# Mutating a nanobody against GrpE

The target is protein GrpE from Anaerolineae: MLKSKKDSNNDPAHEEGETIPEEEKLHPTDGTASDQDTETAEETQETTDEQAQLMAELNEARAEAQEYLDGWQRARAEFANYKKRVERENQDSYKRVTGDILSRYLNVIDDLELALKEQPQEGDAGAWAKGIELIYQKLLGMLETEGVKRIQAEGETFDPLLHEALSHEESSEHEDGQIIDVIRQGYKMDERVLRPALVRVAK

The starting nanobody, numbered sequentially along its chain: EVQLVESGGGQVETGGSLRLSCQASGSISSIFLMAWFRQRPGKEREFVATIIRILGTKTYGSSVKGRFTISRDNAKSTVYLQMNSLKPEDTAVYYCYALYGDSASWGQGTQVTVSS

Predicted starting complex, target first:
């Protein structure tokens, strides 16, 4: 069985057999000088072998530490990337949900806008209607705070990305492809069209 | 969902009159506007008239303005098209249309034939 020195996967890495080439560990010359020289050589060899063993253990510990550091750095990068992804997904989800909710109320805004087109202009009724118009403008301002803006359609050229044609009609007063009239306003939230403007288009 | 049923089509001579009806059913409280379109033989479907539910604002296509009148009976959820001074070129299948929320419905169409 492996002499109890290297059976762990956490040992310092090193390359070499476990034997160190020894020049003859005993080389008798003089009894005393040979013994002293041999003993001194053996002590130097043992000290060198102990230093080599300590260095091998140190290098193995350093390699293991480096693997843990690399793993920690990789995990940290993965977590940072995860955090960025979750934050982006949350922002996208907020915009999607907000757009869906606000889309449900566009028909109420349509009705209010149409009522204001017929508003009285003078007298007590006119003053009251002007107050209602201010409330309507406040509502539009709240939509704009959430990023919801009216699609520009009046006087524009028909764009199928922004507008939906109710009809194509001959018109002596408009060029081909020009919007004649806006039947129902459209709204967008950034690049997302919540509802296209419904228009009559000249042909 | 909104369902539309037209009626009142038929044959009439030049200069005559007809009245078309379109009854809506289903989610009628969500209707933003109702309209009439027509498809003349060999032509694409074309706009005739609209009536917007709130306040009853009306809009007409140029070829029928002054001769056709759109109206409504909210109690019956019905929209009418009174066609006067009919001409042979008014011969078409007339379709009722309703816009509600983000959806639209078409009726099955009713034939109007104006003979010379």
């Amino acid at each position: 069985m492996l002499k109890s020195k290297k059976d762990s996967n956490n040992d310092p890495a090193h390359e070499e057999g476990e034997t160190i080439p020894e020049e003859e560990k005993l080389h008798p010359t003089d009894g005393t000088a040979s013994d002293q020289d041999t003993e001194t050589a053996e002590e130097t060899q043992e000290t060198t072998d102990e230093q080599a063993q300590l260095m091998a253990e140190l290098n193995e510990a350093r390699a293991e530490a480096q693997e843990y550091l690399d793993g920690w750095q990789r995990a940290r990068a993965e977590f940072a990337n995860y955090k960025k992804r979750v934050e982006r997904e949350n922002q996208d989800s907020y915009k999607r949900v907000t757009g869906d909710i606000l889309s449900r109320y566009l028909n109420v805004i349509d009705d209010l806008e149409l009522a204001l087109k017929e508003q009285p202009q003078e007298g007590d009724a006119g003053a009251w209607a002007k107050g209602i118009e201010l409330i309507y403008q406040k509502l539009l301002g709240m939509l704009e705070t959430e990023g919801v803006k009216r699609i520009q359609a009046e006087g524009e050229t028909f764009d199928p990305l922004l507008h939906e044609a109710l009809s194509h009609e001959e018109s002596s007063e408009h060029e081909d492809g020009q919007i004649i009239d806006v039947i129902r306003q459209g709204y967008k939230m950034d690049e997302r069209v919540l509802r296209p403007a419904l228009v009559r288009v000249a042909k | 969902e909104v369902q539309l049923v037209e009626s009142g089509g038929g044959q009439v001579e030049t200069g005559g009159s007809l009245r078309l009806s379109c009854q809506a059913s289903g989610s009628i409280s969500s209707i933003f506007l109702m309209a009439w379109f027509r498809q003349r033989p060999g032509k694409e479907r074309e706009f005739v008239a609209t009536i917007i539910r709130i306040l009853g604002t009306k809009t007409y296509g140029s070829s029928v303005k002054g001769r056709f009148t759109i109206s409504r009976d909210n109690a019956k959820s019905t929209v009418y098209l009174q066609m006067n001074s009919l001409k042979p070129e008014d011969t078409a299948v007339y379709y009722c249309y309703a816009l509600y929320g983000d959806s639209a419905s078409w009726g099955q169409g009713t034939q109007v034939t104006v003979s010379s």

Every structure and outcome here is a computed prediction, untested by experiment.

## F32R, L55G and A104K

The binder's F32, in CDR1, rests against the target's D110, L114 and R184. Its L55, in CDR2, meets target A115 and E118, while A104 in CDR3 has no regular partner. What happens with arginine, glycine and lysine in their places? The variant ranks worse than its parent, the starting design. The calculation cannot place it reliably, and no single mutation can be blamed.

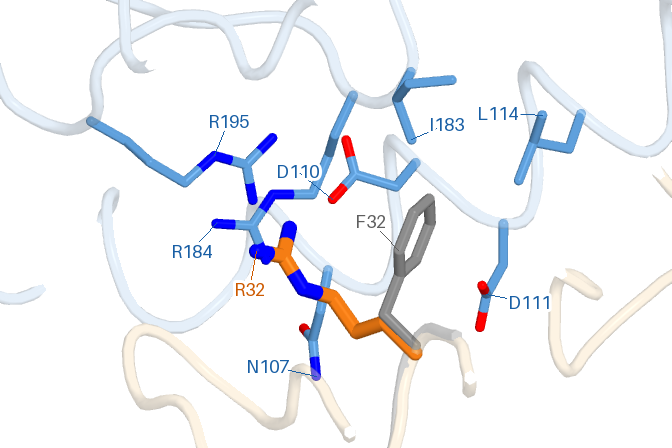
F32R laid onto the parent's pose near target D110, L114 and R184, with the old side chain gray, the new one orange and target residues blue. Here and below, any dashes link polar atoms that lie close in one sampled model; some don't hold up in repeat predictions, and the text doesn't count them.

## F32S

Can a small, polar serine take over the ring's contacts with target D110, L114 and R184? F32S is disfavored, and its position on GrpE is uncertain. Serine is probably too short to cover this patch.

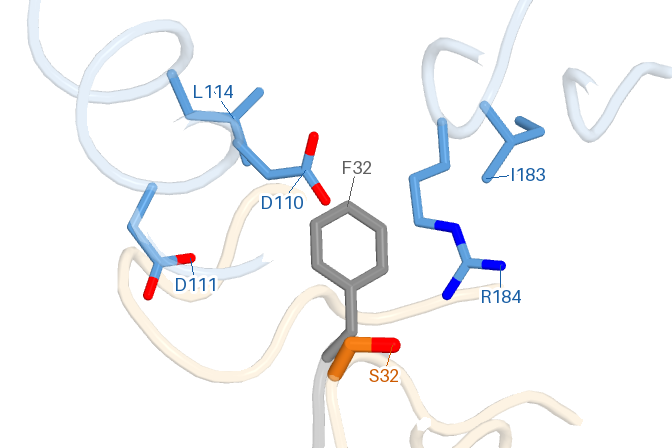
F32S with target D110, L114 and R184.

## F32W

What about a larger ring against those same residues? F32W ranks about level with the parent, which stays. Tryptophan keeps the contacts and adds a hydrogen bond to target D111, so there seems to be room for it but little to gain.

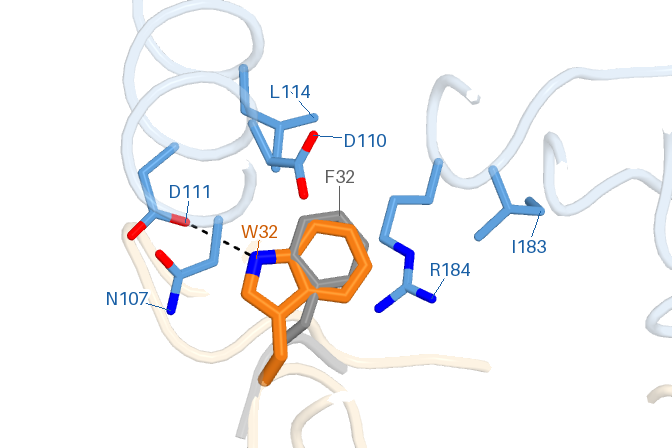
F32W with target D110, D111, L114 and R184.

## Y97E, L99G and G101I

In the binder's CDR3, Y97 touches target L166, L99 lies along target R184, and the backbone of G101 hydrogen-bonds to that arginine. How does changing them all play out? The calculation disfavors the variant and finds no dependable binding mode. Lost nonpolar surface or a stiffer loop could each be responsible.

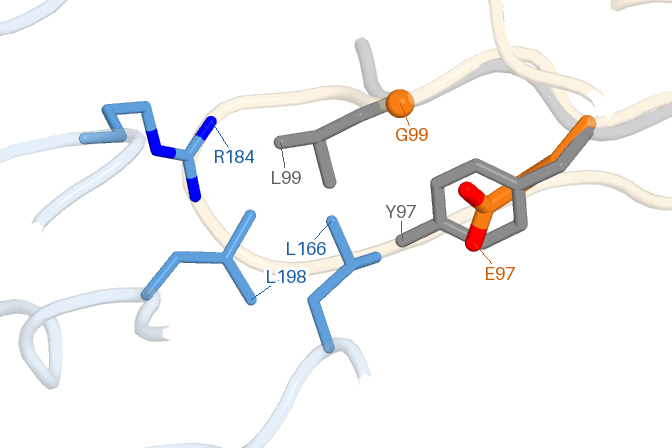
Y97E and L99G laid onto the parent's pose near target L166, R184 and L198.

## F32L, R53I and G56D

The binder's F32 covers the patch around target L114, R53 in CDR2 forms a salt bridge with target D111, and G56 has no lasting contact. Do leucine, isoleucine and aspartate suit these sites? Together they rank worse, with no trustworthy pose. Swapping a positive charge for a nearby negative one may suit this acidic helix poorly, though the ring is lost too.

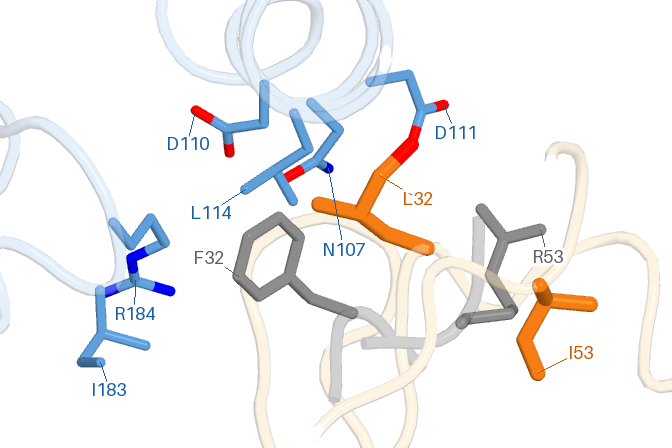
F32L and R53I with target D110, D111, L114 and R184.

## L33Q

The binder's L33, in CDR1, only grazes target I183. What does a polar glutamine do here? L33Q is disfavored, and the complex is no longer predicted with confidence. So faint a contact hardly explains that, but the site may need a nonpolar side chain.

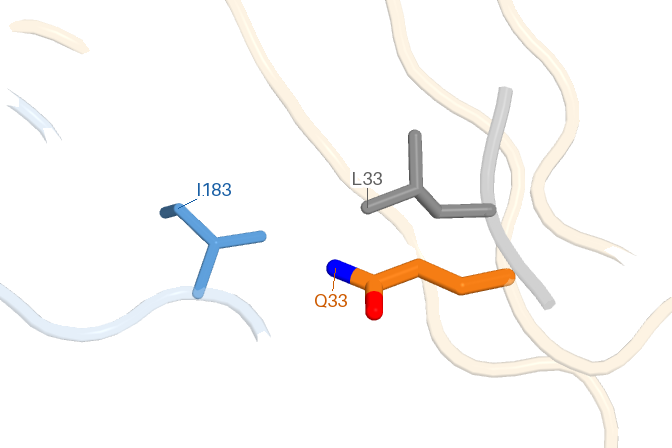
L33Q with target I183.

## L55R

The binder's L55 leans on target A115 and E118. How does arginine fare beside that glutamate? The ranking is essentially unchanged, and leucine stays. R55 forms a salt bridge with E118 and touches target L114 and A115. The cost of shedding water and restraining a long side chain may cancel the benefit.

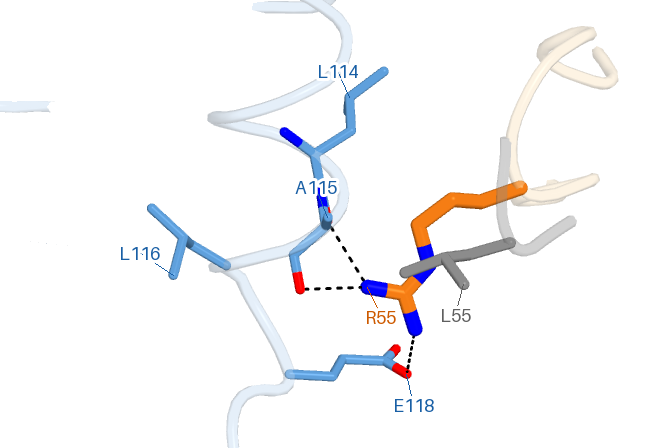
L55R with target L114, A115 and E118.

## L33M

And if the binder's L33, just brushing target I183, becomes methionine? L33M ranks better and becomes the parent. M33 reaches target L166, joining the binder's F37, F47 and Y97 around it. A flexible, unbranched, nonpolar chain seems to fill space that leucine cannot, without the polar end of glutamine.

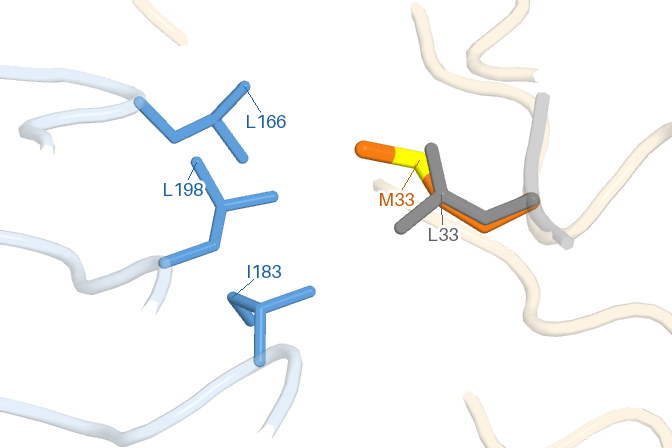
L33M with target L166, I183 and L198.

## F32W, Y97L and G101P

The binder's F32 and Y97 meet target L114 and L166 respectively, and G101 bonds to target R184 through its backbone. What follows from tryptophan, leucine and proline? The variant ranks far worse and cannot be positioned reliably. F32W alone was neutral in the earlier parent, so suspicion falls on the CDR3 mutations, and proline in particular can restrict a loop's shape.

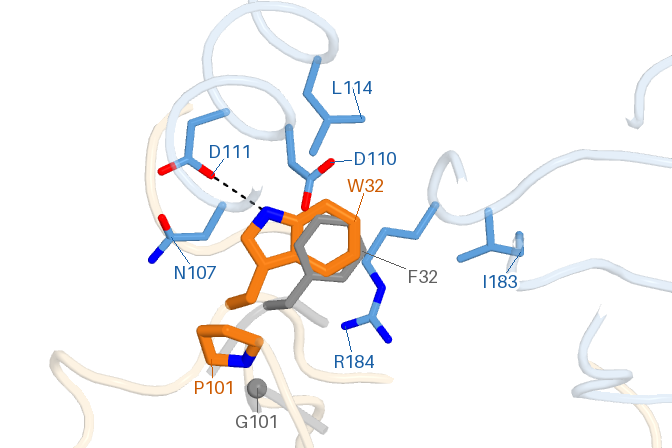
F32W and G101P with target D110, L114 and R184.

## F32I, M33L and L99V

Here the binder's F32 and L99, both touching target R184, and M33, touching target L166, all become branched aliphatic residues. Is staying hydrophobic enough? The calculation strongly disfavors the variant and leaves its pose unresolved. It undoes the methionine gain, removes a ring and shortens residue 99, and any of these may contribute.

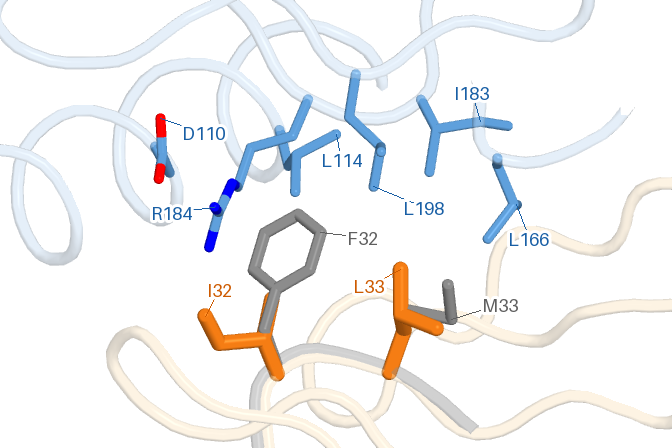
F32I and M33L laid onto the parent's pose near target L114, L166 and R184.

## L99H, G101Y and D102E

The binder's L99 and G101 engage target R184, while D102 skims target R184 and R195. What do larger residues bring to this loop? The variant ranks worse. Yet H99 hydrogen-bonds to R184 and touches target L198, and Y101 lies against target S103 and R104, bonding to their backbone. E102 has no consistent partner. The new contacts may not repay the loss of the glycine's backbone bond.

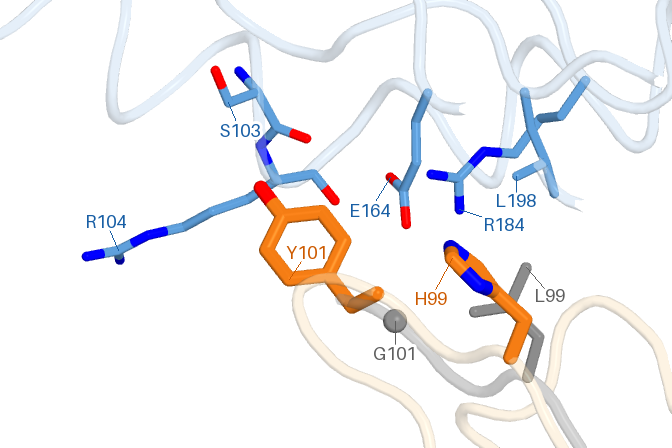
G101Y and L99H with target S103, R104, R184 and L198.

## Y97S

How does the design respond when the binder's Y97, resting on target L166, shrinks to serine? Y97S is disfavored. Serine makes no persistent contact with the target, though that observation alone does not establish the cause.

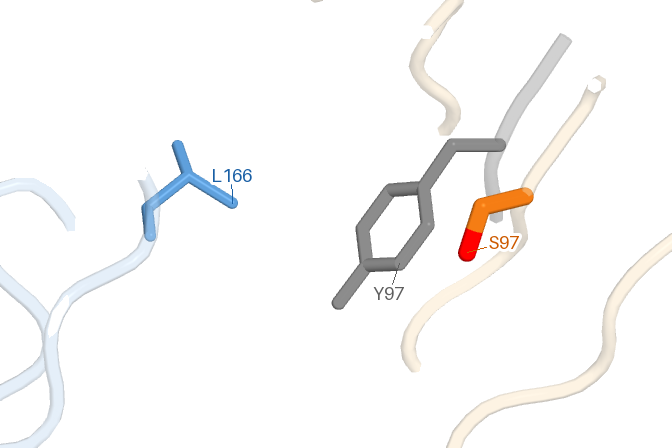
Y97S with target L166.

## L55N

What if the binder's L55, against target A115 and E118, becomes a polar residue of similar size? L55N ranks far better and is carried forward. N55 nestles against target L114 and hydrogen-bonds to its backbone, while the binder's F32 gains contact with target I183. A short amide probably fixes CDR2 to the helix more precisely than leucine or the long arginine does.

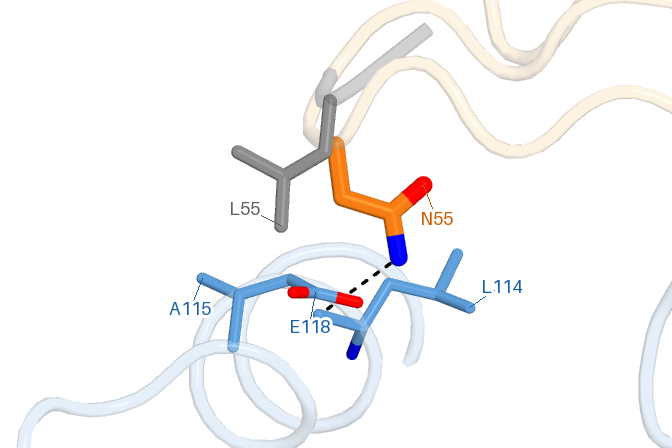
L55N with target L114, A115 and E118.

## F32Y

The binder's F32 now touches target D110, L114, I183 and R184. Does a hydroxyl on the ring matter? The variant ranks about the same and is not adopted. Y32 retains those contacts and hydrogen-bonds to the backbone of I183. As with tryptophan, an added bond brings no clear advantage.

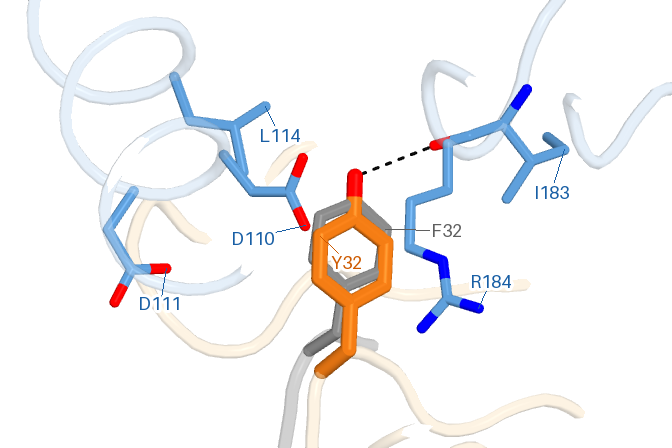
F32Y with target D110, L114, I183 and R184.

## F32Y, I52T and A104K

The binder's F32 sits on the same patch, I52 in CDR2 only brushes target L114 and I183, and A104 has no partner. How do tyrosine, threonine and lysine fare together? The calculation favors this variant, making it the parent. Y32 bonds to the I183 backbone, T52 settles against L114, and K104 forms a salt bridge with target E164. Elsewhere, the binder's I54 reaches target A115, and its S62 bonds to the backbone of target E170. Since F32Y alone was neutral, the gain likely involves I52T, A104K or both.

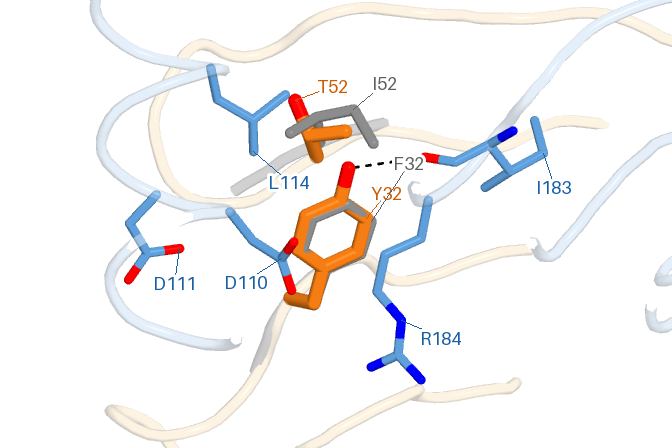
F32Y and I52T with target D110, L114, I183 and R184.

## N55L

The binder's N55 touches target L114 and bonds to its backbone. What does restoring leucine do in this parent? N55L ranks far worse. L55 returns to target A115 and E118, the binder's I54 loses target L114 and A115, and its T59 loses target R200. This supports the idea that asparagine positions the whole loop.

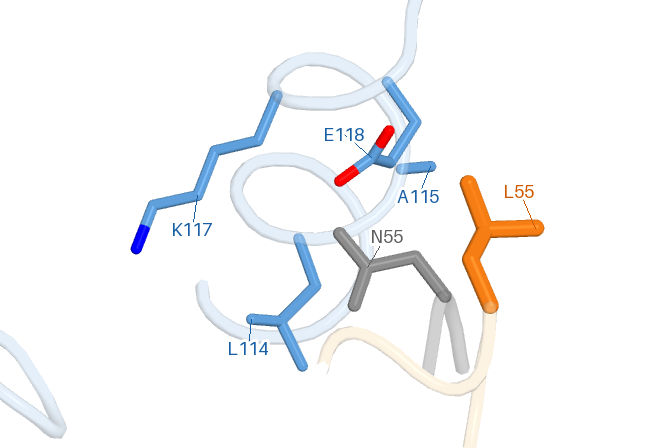
N55L with target L114, A115 and E118.

## Y97N

Can asparagine stand in for the binder's Y97 against target L166? The ranking hardly moves, and tyrosine stays. N97 has no stable target contact. The binder's T59 gains target I183, and S62 gains a backbone bond to target E169 as F47 loses touch with it. Serine also gave up L166 but ranked worse, in an earlier parent, so that contact alone cannot explain both results.

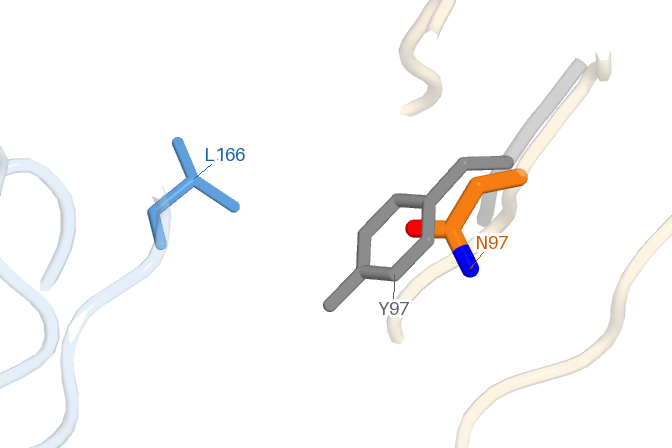
Y97N with target L166.

## Y32I

The binder's Y32 lies against target D110, L114 and R184 and bonds to the I183 backbone. Can isoleucine do that job? Y32I is strongly disfavored. I32 only skims target N107 and R184, and the binder's M33, I54 and T59 lose contact with target L166, L114 and R200 respectively. A broad, flat ring appears to support the surrounding interface.

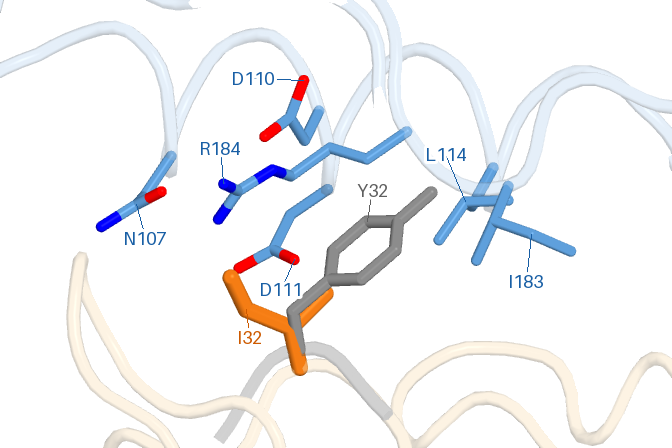
Y32I with target N107, D110, L114 and R184.

## What GrpE wants from a binder

The best design carries F32Y, L33M, I52T, L55N and A104K. It ranks far better than the start, and its interface is predicted with confidence.

Its sequence: EVQLVESGGGQVETGGSLRLSCQASGSISSIYMMAWFRQRPGKEREFVATITRINGTKTYGSSVKGRFTISRDNAKSTVYLQMNSLKPEDTAVYYCYALYGDSKSWGQGTQVTVSS

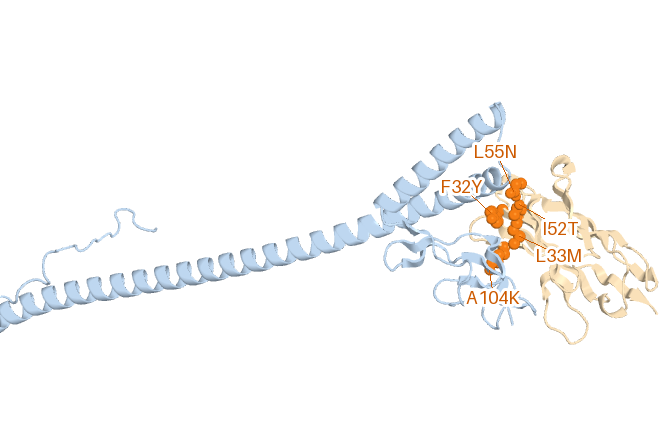
The final complex, with the target pale blue, the binder pale orange and the side chains that differ from the start as orange spheres.

The predictions favor an aromatic ring at binder position 32, spanning target D110, L114 and R184, with phenylalanine, tyrosine and tryptophan performing similarly. They favor asparagine at 55, bonded to the backbone of target L114, and methionine at 33, joining the binder's framework F37 and F47 around target L166. Threonine at 52 against target L114 and lysine at 104 beside target E164 are favored as part of a combination, with their separate worth unknown.

The best design also keeps L99 and G101 against target R184, and every combination altering them is disfavored. Position 97 is less clear, tolerating asparagine in one parent but not serine in another. The calculations argue against serine or isoleucine at 32, glutamine at 33 and a return to leucine at 55. They also caution against trusting an extra hydrogen bond or salt bridge in itself, since several form here without improving the ranking.